# Nanobody replacements against a PqqD family chaperone

The target was a PqqD family peptide modification chaperone from Allosaccharopolyspora coralli: MKVNLCRHVTHSAFPDGSAVLLDGKAGRYWQLNETGNLMLKHLLSGQSATETARLMGSELPVSPAQLEHDLAILITQLESANLVRRKK

The starting binder was a nanobody: DVQLVESGGGLVQPGGSLRLSCAASGDTLSLYNMGWYRQAPGKQRELVATISAYGRTNYADSVKGRFTISRDNAKNTVYLQMNSLRPEDTAVYYCNAKNKFGLSPGGDYWGQGTLVTVSS

Here is the predicted structure of the unmutated complex.
Amino acid sequence: MKVNLCRHVTHSAFPDGSAVLLDGKAGRYWQLNETGNLMLKHLLSGQSATETARLMGSELPVSPAQLEHDLAILITQLESANLVRRKK
Amino acid sequence: DVQLVESGGGLVQPGGSLRLSCAASGDTLSLYNMGWYRQAPGKQRELVATISAYGRTNYADSVKGRFTISRDNAKNTVYLQMNSLRPEDTAVYYCNAKNKFGLSPGGDYWGQGTLVTVSS
Repeated sequence: MKVNLCRHVTHSAFPDGSAVLLDGKAGRYWQLNETGNLMLKHLLSGQSATETARLMGSELPVSPAQLEHDLAILITQLESANLVRRKK
Repeated sequence: DVQLVESGGGLVQPGGSLRLSCAASGDTLSLYNMGWYRQAPGKQRELVATISAYGRTNYADSVKGRFTISRDNAKNTVYLQMNSLRPEDTAVYYCNAKNKFGLSPGGDYWGQGTLVTVSS
């Protein structure tokens, strides 16, 4: 499952693993923590699902089913904020 | 929206223990990273402990080895076990819930707090 950033949106990551999405059209920004940024990088085709799941879990690995569930939730939230659109 | 209610605060002697509870309603805790913060009189609110939706924990240096955060998603509750309490742990303790992806603005919820007093 993959997405594109909307044309007006810029993604900037920080050293602690968190990120900002700047909505240049609305003139506001949105934050993501390390987990949200890892998942966004996977959705943008920038990171493997296996590495994403490994980095999300600190004590137990995140299952593929849990990852797919959470990806769907995140996509819905980002689409609702007009930050991403789904790839065909 | 999630509503958070803390309980378990009280008066305890130095060296004693308390267990704080944070009961959530209106939404499932599996969607949130949870945390405990505290504020002593005249001081800024400070982070005590966090537990992510995936089980990752983090602690302030001042409480490491003495405090343990845990979550029970089936009971929709987060706990803070506080052992070896010291007078400097005296504060109002607040439960916090943040969207598990950290997507903000929005999705940051607080309880009203529970008072912990550590005194002879």

All structures and binding outcomes here came from computation, not from experiment. Residues are numbered sequentially along each chain, without an antibody numbering scheme.

The site combined a target strand, Arg28 to Leu32, with the adjoining Asn33 and a helical surface that included Met39, Asp70, Leu74 and Gln77. The binder's CDR3 paired with the backbone of target Gln31 and Asn33 and set Phe101 against the helices, while Tyr54 of CDR2 reached target Asp70. Each trial modified the best design so far, called the working design.

## Trial 1: Y54R/L103H/S104N

For Y54R/L103H/S104N, we'd expect weaker binding than for the starting design. The binder shifted, and its Arg54 formed salt bridges with target Glu34 and Glu59 in place of the tyrosine's hydrogen bond to Asp70. Binder His103 hydrogen-bonded to target Gln31 and Gln77 but lacked the leucine's packing on Leu32 and Leu78, and binder Asn104 lost the serine's bonds to Gln31. The new polar contacts apparently did not compensate.

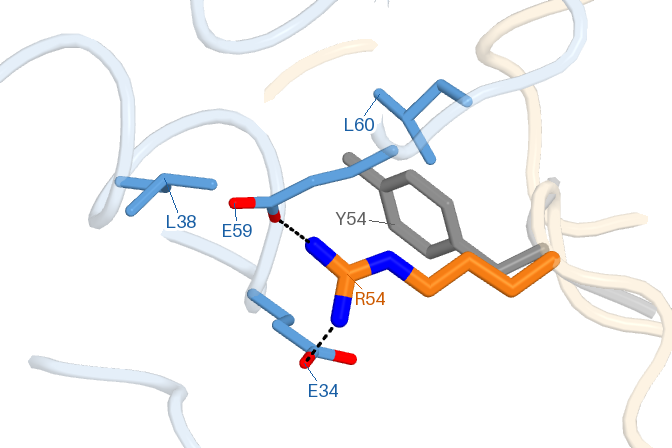
Y54R near target Glu34, Glu59 and Leu60, with the old binder laid onto the new pose, the old side chain gray, the new one orange and target residues blue. Dashes in these pictures mark polar contacts in a single prediction; the discussion ignores those that don't recur across predictions.

## Trial 2: N33R

With N33R, predicted binding weakened sharply. The binder's Asn33, in CDR1, had only grazed the target's own Asn33, and the variant could not be placed reliably. That slight contact does not explain the loss, though a long, charged side chain may have been hard to accommodate.

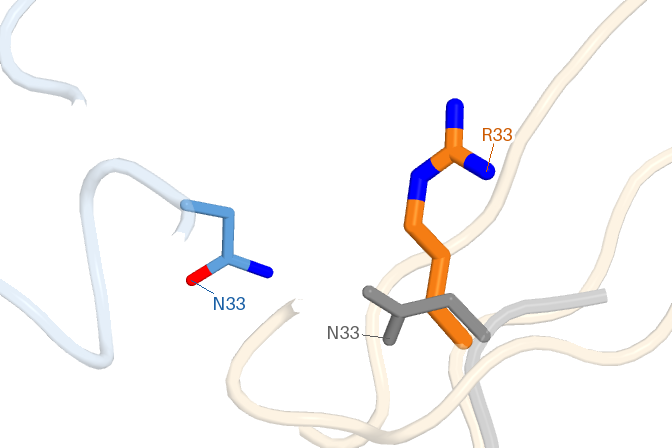
Binder replacement N33R beside target Asn33.

## Trial 3: L31I/G55S/G102P

As a variant of the working design, L31I/G55S/G102P was modelled as a much weaker binder, with no dependable pose. Binder Leu31 had brushed target Ile73, Gly55 had no consistent contact, and Gly102 lay lightly against target Gln31 to Asn33. Proline restricts the backbone and could have disturbed the neighbouring CDR3 pairing, but it was not tested alone.

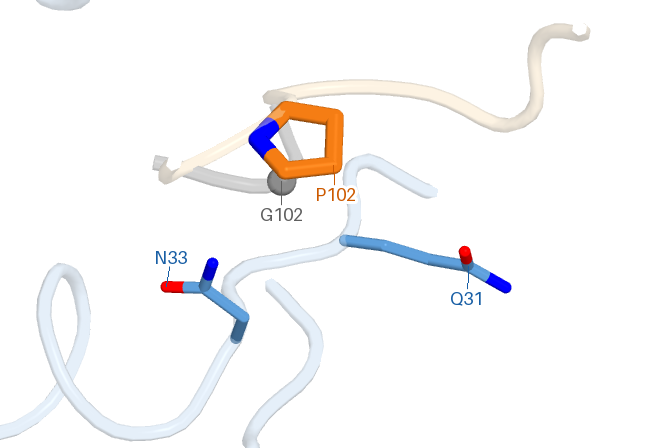
G102P with target Gln31 and Asn33.

## Trial 4: N99R

By the model's reckoning, N99R bound far more weakly than the working design. Binder Asn99, in CDR3, had hydrogen-bonded to target Gln77, whereas the arginine variant had no convincing placement. Arginine can donate hydrogen bonds too, so its length or charge was the likelier difficulty.

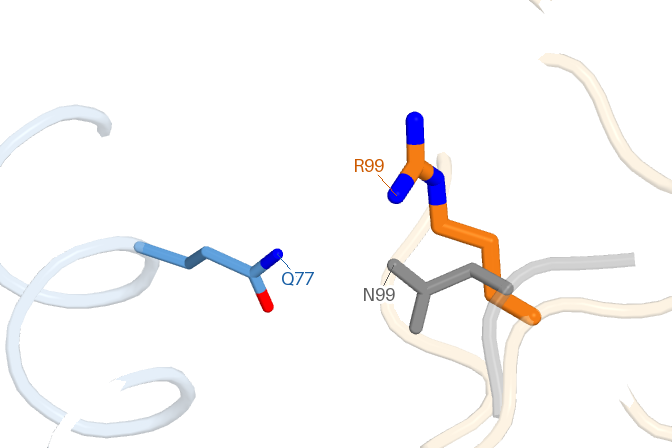
N99R with target Gln77.

## Trial 5: Y54K/G102H/L103H

Y54K/G102H/L103H greatly weakened predicted binding and left the pose uncertain. The binder gave up the Tyr54 ring, which had packed on target Thr35, Met56, Val62 and Asp70, and the Leu103 side chain, which had covered Trp30 and Leu32. It also gained bulk at position 102, next to the target strand. Any of these could have contributed.

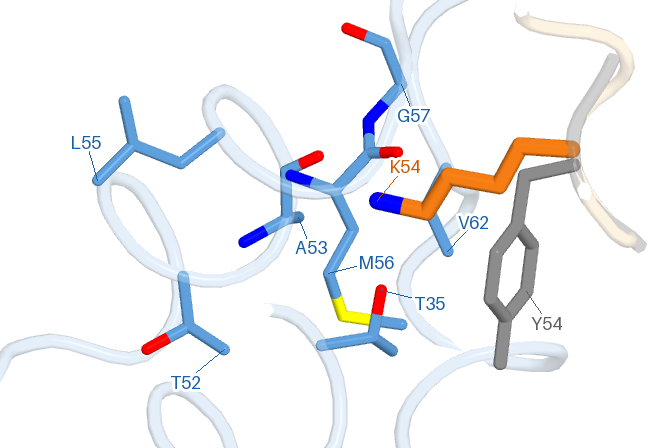
Y54K near target Thr35, Met56 and Val62, with the variant laid onto the earlier design's pose.

## Trial 6: N99H/K100I/P105Q

Carrying N99H/K100I/P105Q in CDR3, the binder was predicted to bind more strongly, and it became the working design. Its His99 kept the hydrogen bond to target Gln77, and its Gln105 packed on target Trp30 as the proline had. Binder Ile100 retained the backbone bond to target Asn33 but gave up the lysine's salt bridge with Asp70, which was evidently dispensable here.

The pose shifted, bringing binder Asp27 onto target Gln77 and binder Leu31 onto target Asp70, while binder Phe101 left target Ile73 and Gln77. Closer involvement of CDR1 may have helped, but no single replacement can take the credit.

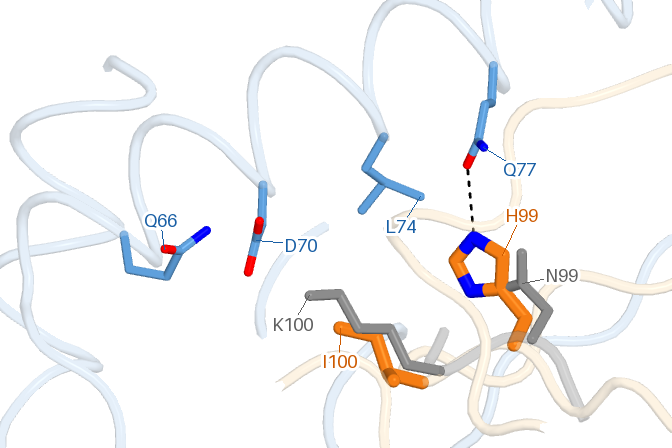
K100I and N99H with target Gln66, Asp70, Leu74 and Gln77.

## Trial 7: Y32R/Y54Q/L103G

For Y32R/Y54Q/L103G, we'd expect binding far weaker than the working design's. The binder adopted a different pose, its Gln54 bonding to target Thr35 instead of Asp70. Glycine at 103 removed the side chain that had packed on target Trp30, Leu32 and Leu78, while CDR1 position 32 stayed marginal with either residue. Lost hydrophobic packing was a plausible contributor.

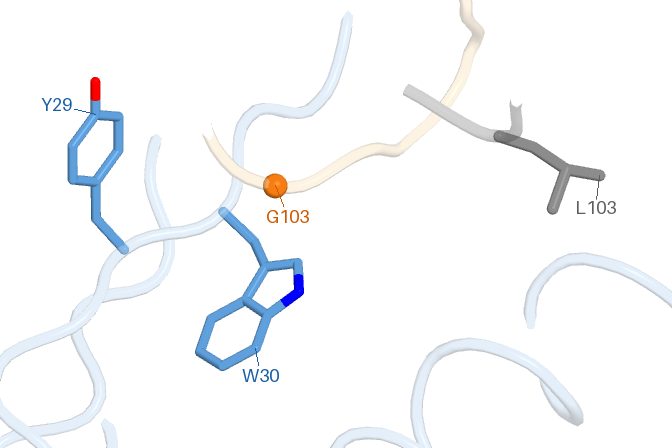
L103G with target Tyr29 and Trp30, the old binder laid onto the new pose.

## Trial 8: Y109L

With Y109L, computed binding improved, and the replacement was carried forward. Binder Tyr109, at the end of CDR3, had only skimmed target Trp30, and leucine made no persistent contact. Binder Asp27 also stopped packing on target Gln77. These contacts do not account for the gain.

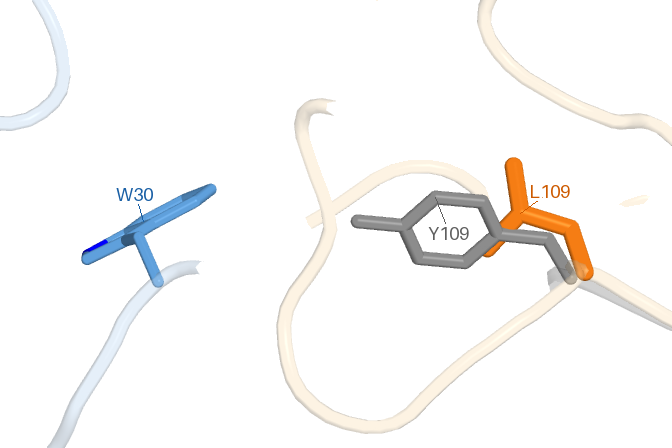
Y109L with target Trp30.

## Trial 9: Y54V

As a variant of the working design, Y54V was a weaker binder in the model. Binder Tyr54 had packed on target Val62 and Gln66 and hydrogen-bonded to Asp70, whereas valine held no lasting contact. Binder Phe101 also lost touch with target Leu60. This lone replacement suggested that the tyrosine's reach, its hydroxyl, or both were useful.

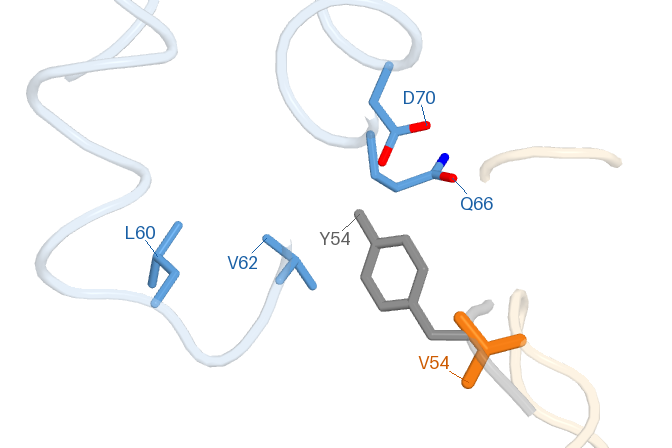
Y54V with target Leu60, Val62, Gln66 and Asp70.

## Trial 10: S30R/L31N/Y54K

By the model's reckoning, S30R/L31N/Y54K was a far poorer binder than the working design, with no settled pose. Binder Ser30 had been peripheral, but Leu31 by now packed on target Asp70, Ile73 and Leu74, a largely nonpolar patch that asparagine would suit less well. The simultaneous loss of binder Tyr54 and the added positive charges obscured the cause.

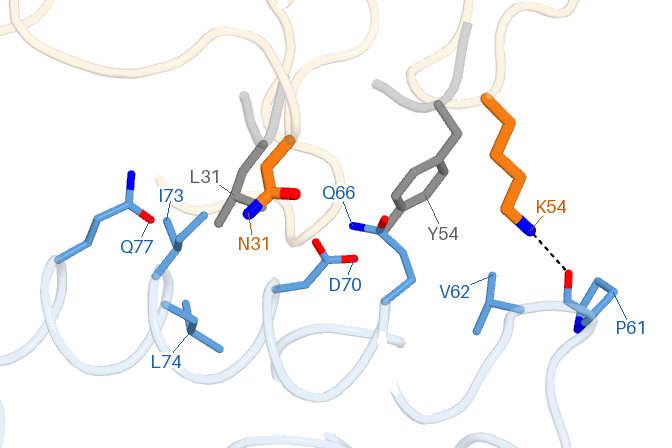
Y54K and L31N with target Val62, Gln66, Asp70, Ile73 and Leu74.

## Trial 11: R56Y/G106D/G107S

R56Y/G106D/G107S markedly weakened predicted binding, and no reliable complex emerged. Binder Arg56, in CDR2, had made only glancing contact with target Pro61, but both CDR3 glycines had hydrogen-bonded through their backbones to target Gln31. Adding side chains may have disfavoured the loop shape those bonds needed.

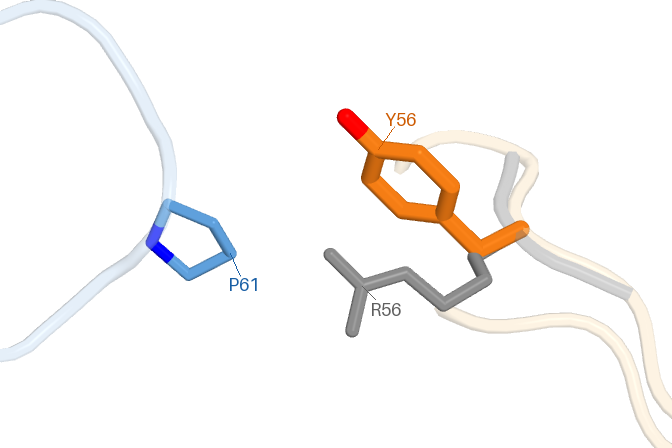
R56Y near target Pro61, with the variant laid onto the earlier design's pose.

## Trial 12: S104D

Carrying S104D, the binder probably bound much more weakly than the working design. Its Ser104 had paired backbone to backbone with target Gln31 and made a further hydrogen bond to it. Aspartate paired with target Tyr29 instead. In the shifted pose, binder Tyr54 gained packing on target Thr35, Met39 and Leu60, but binder Leu31 lost target Ile73 and Leu74. Asparagine had also lost the Gln31 bonds in trial 1, suggesting that serine's small hydroxyl side chain helped hold the strand register.

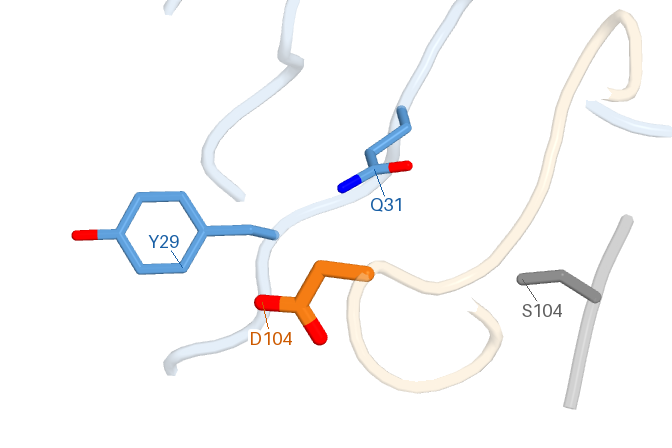
S104D with target Tyr29 and Gln31, the old binder laid onto the new pose.

## Trial 13: F101T

For F101T, we'd expect a steep drop in binding from the working design. Binder Phe101 had paired with the backbone of target Asn33 and packed among Thr35, Gly36, Met39, Leu60, Asp70 and Leu74. With threonine, no trustworthy pose was found, presumably because so short a side chain could not fill that space.

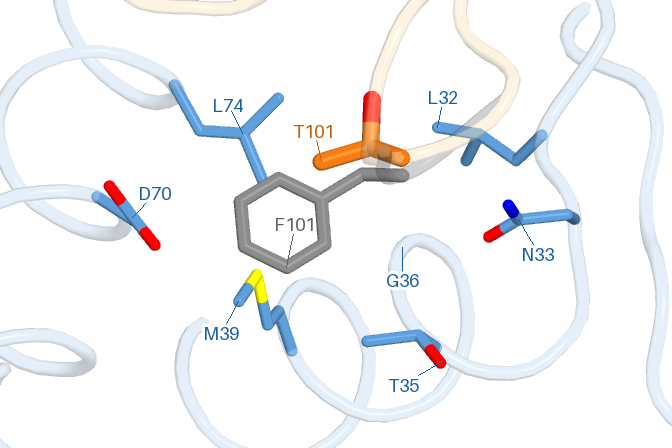
F101T with target Asn33, Thr35, Gly36, Met39, Asp70 and Leu74.

## Trial 14: F101Y

With F101Y, modelled binding improved, and this became the working design. Binder Tyr101 kept the pairing with target Asn33 and the packing on Thr35, Gly36, Met39 and Asp70. It no longer packed on Leu60 or Leu74, but added a hydrogen bond to Asp70. Elsewhere, binder Ser30 gained packing on target Ile73, while binder Asp27 and Tyr54 lost their contacts with target Gln77 and Val62, respectively. The likely advantage was a ring that still filled the space while offering a hydroxyl to the carboxylate.

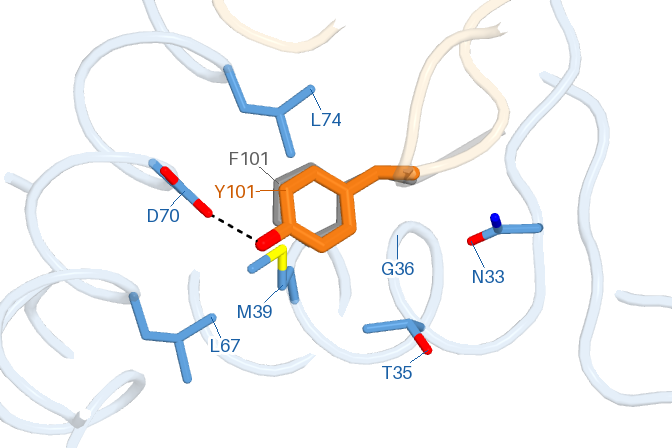
F101Y with target Asn33, Thr35, Gly36, Met39, Asp70 and Leu74.

## Trial 15: Y54N/Y101L/S104G

As a variant of the working design, Y54N/Y101L/S104G was predicted to bind far less well, and its pose was unresolved. The binder lost the tyrosines that had bonded to target Asp70, along with the serine hydroxyl beside target Gln31. Each position had been sensitive on its own, so the losses may have compounded.

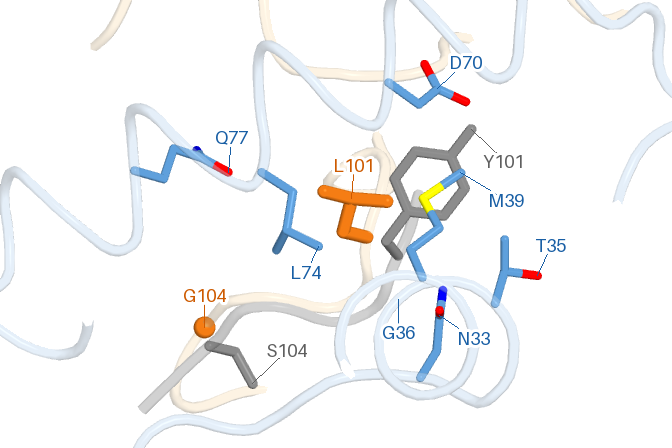
Y101L and S104G with target Asn33, Met39, Asp70 and Leu74.

## Trial 16: L31H/Y54L/L103V

By the model's reckoning, L31H/Y54L/L103V fell far below the working design in binding, with no secure placement. In the binder, histidine put a polar ring where Leu31 had met target Ile73 and Leu74, and Leu54 had no hydroxyl for target Asp70. Valine shortened the side chain that had reached target Trp30 and Leu32. Their effects could not be separated.

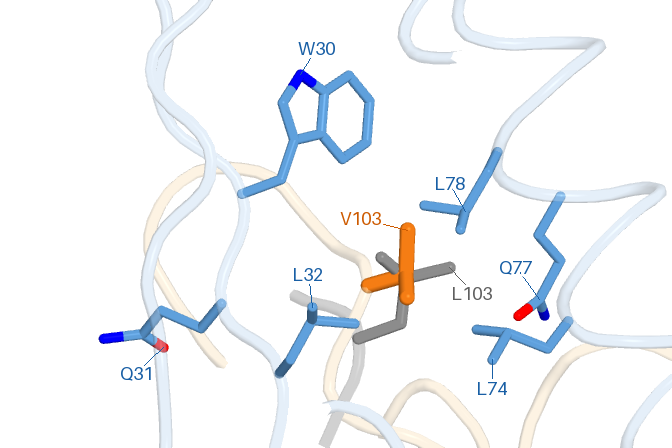
L103V with target Trp30, Gln31, Leu32 and Leu78.

## The resulting design

The best design came from trial 14 and carried N99H/K100I/F101Y/P105Q/Y109L. Its interface was modelled with confidence, and its predicted binding was far stronger than the starting design's.

Its sequence was: DVQLVESGGGLVQPGGSLRLSCAASGDTLSLYNMGWYRQAPGKQRELVATISAYGRTNYADSVKGRFTISRDNAKNTVYLQMNSLRPEDTAVYYCNAKHIYGLSQGGDLWGQGTLVTVSS

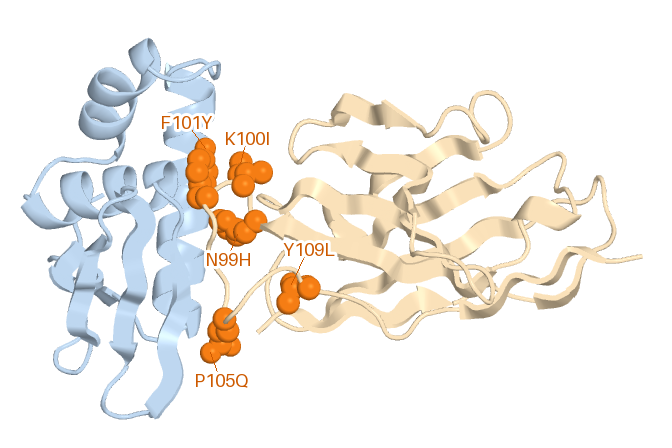
The final complex, with the target pale blue, the binder pale orange and side chains that differ from the start as orange spheres.

## What this target wants from a binder

The predictions favoured a CDR3 that paired with the backbone of target Gln31 and Asn33, with a small serine at binder position 104 and an aromatic ring at 101 against target Thr35, Gly36 and Met39. Tyrosine did best at 101 and, like binder Tyr54, gave target Asp70 a neutral hydrogen-bond partner. A salt bridge from binder position 100 was unnecessary.

Around this core, the favoured design placed binder Leu31 on target Ile73 and Leu74, Leu103 and Gln105 on target Trp30, and His99 at target Gln77, and kept glycines at 102, 106 and 107. These preferences were less certain, resting on contacts and combined replacements. Leucine was preferred to tyrosine at 109, for no evident structural reason.

The clearest things to avoid, by these predictions, were short side chains like valine at binder position 54 or threonine at 101, aspartate at 104, and arginine at 33 or 99.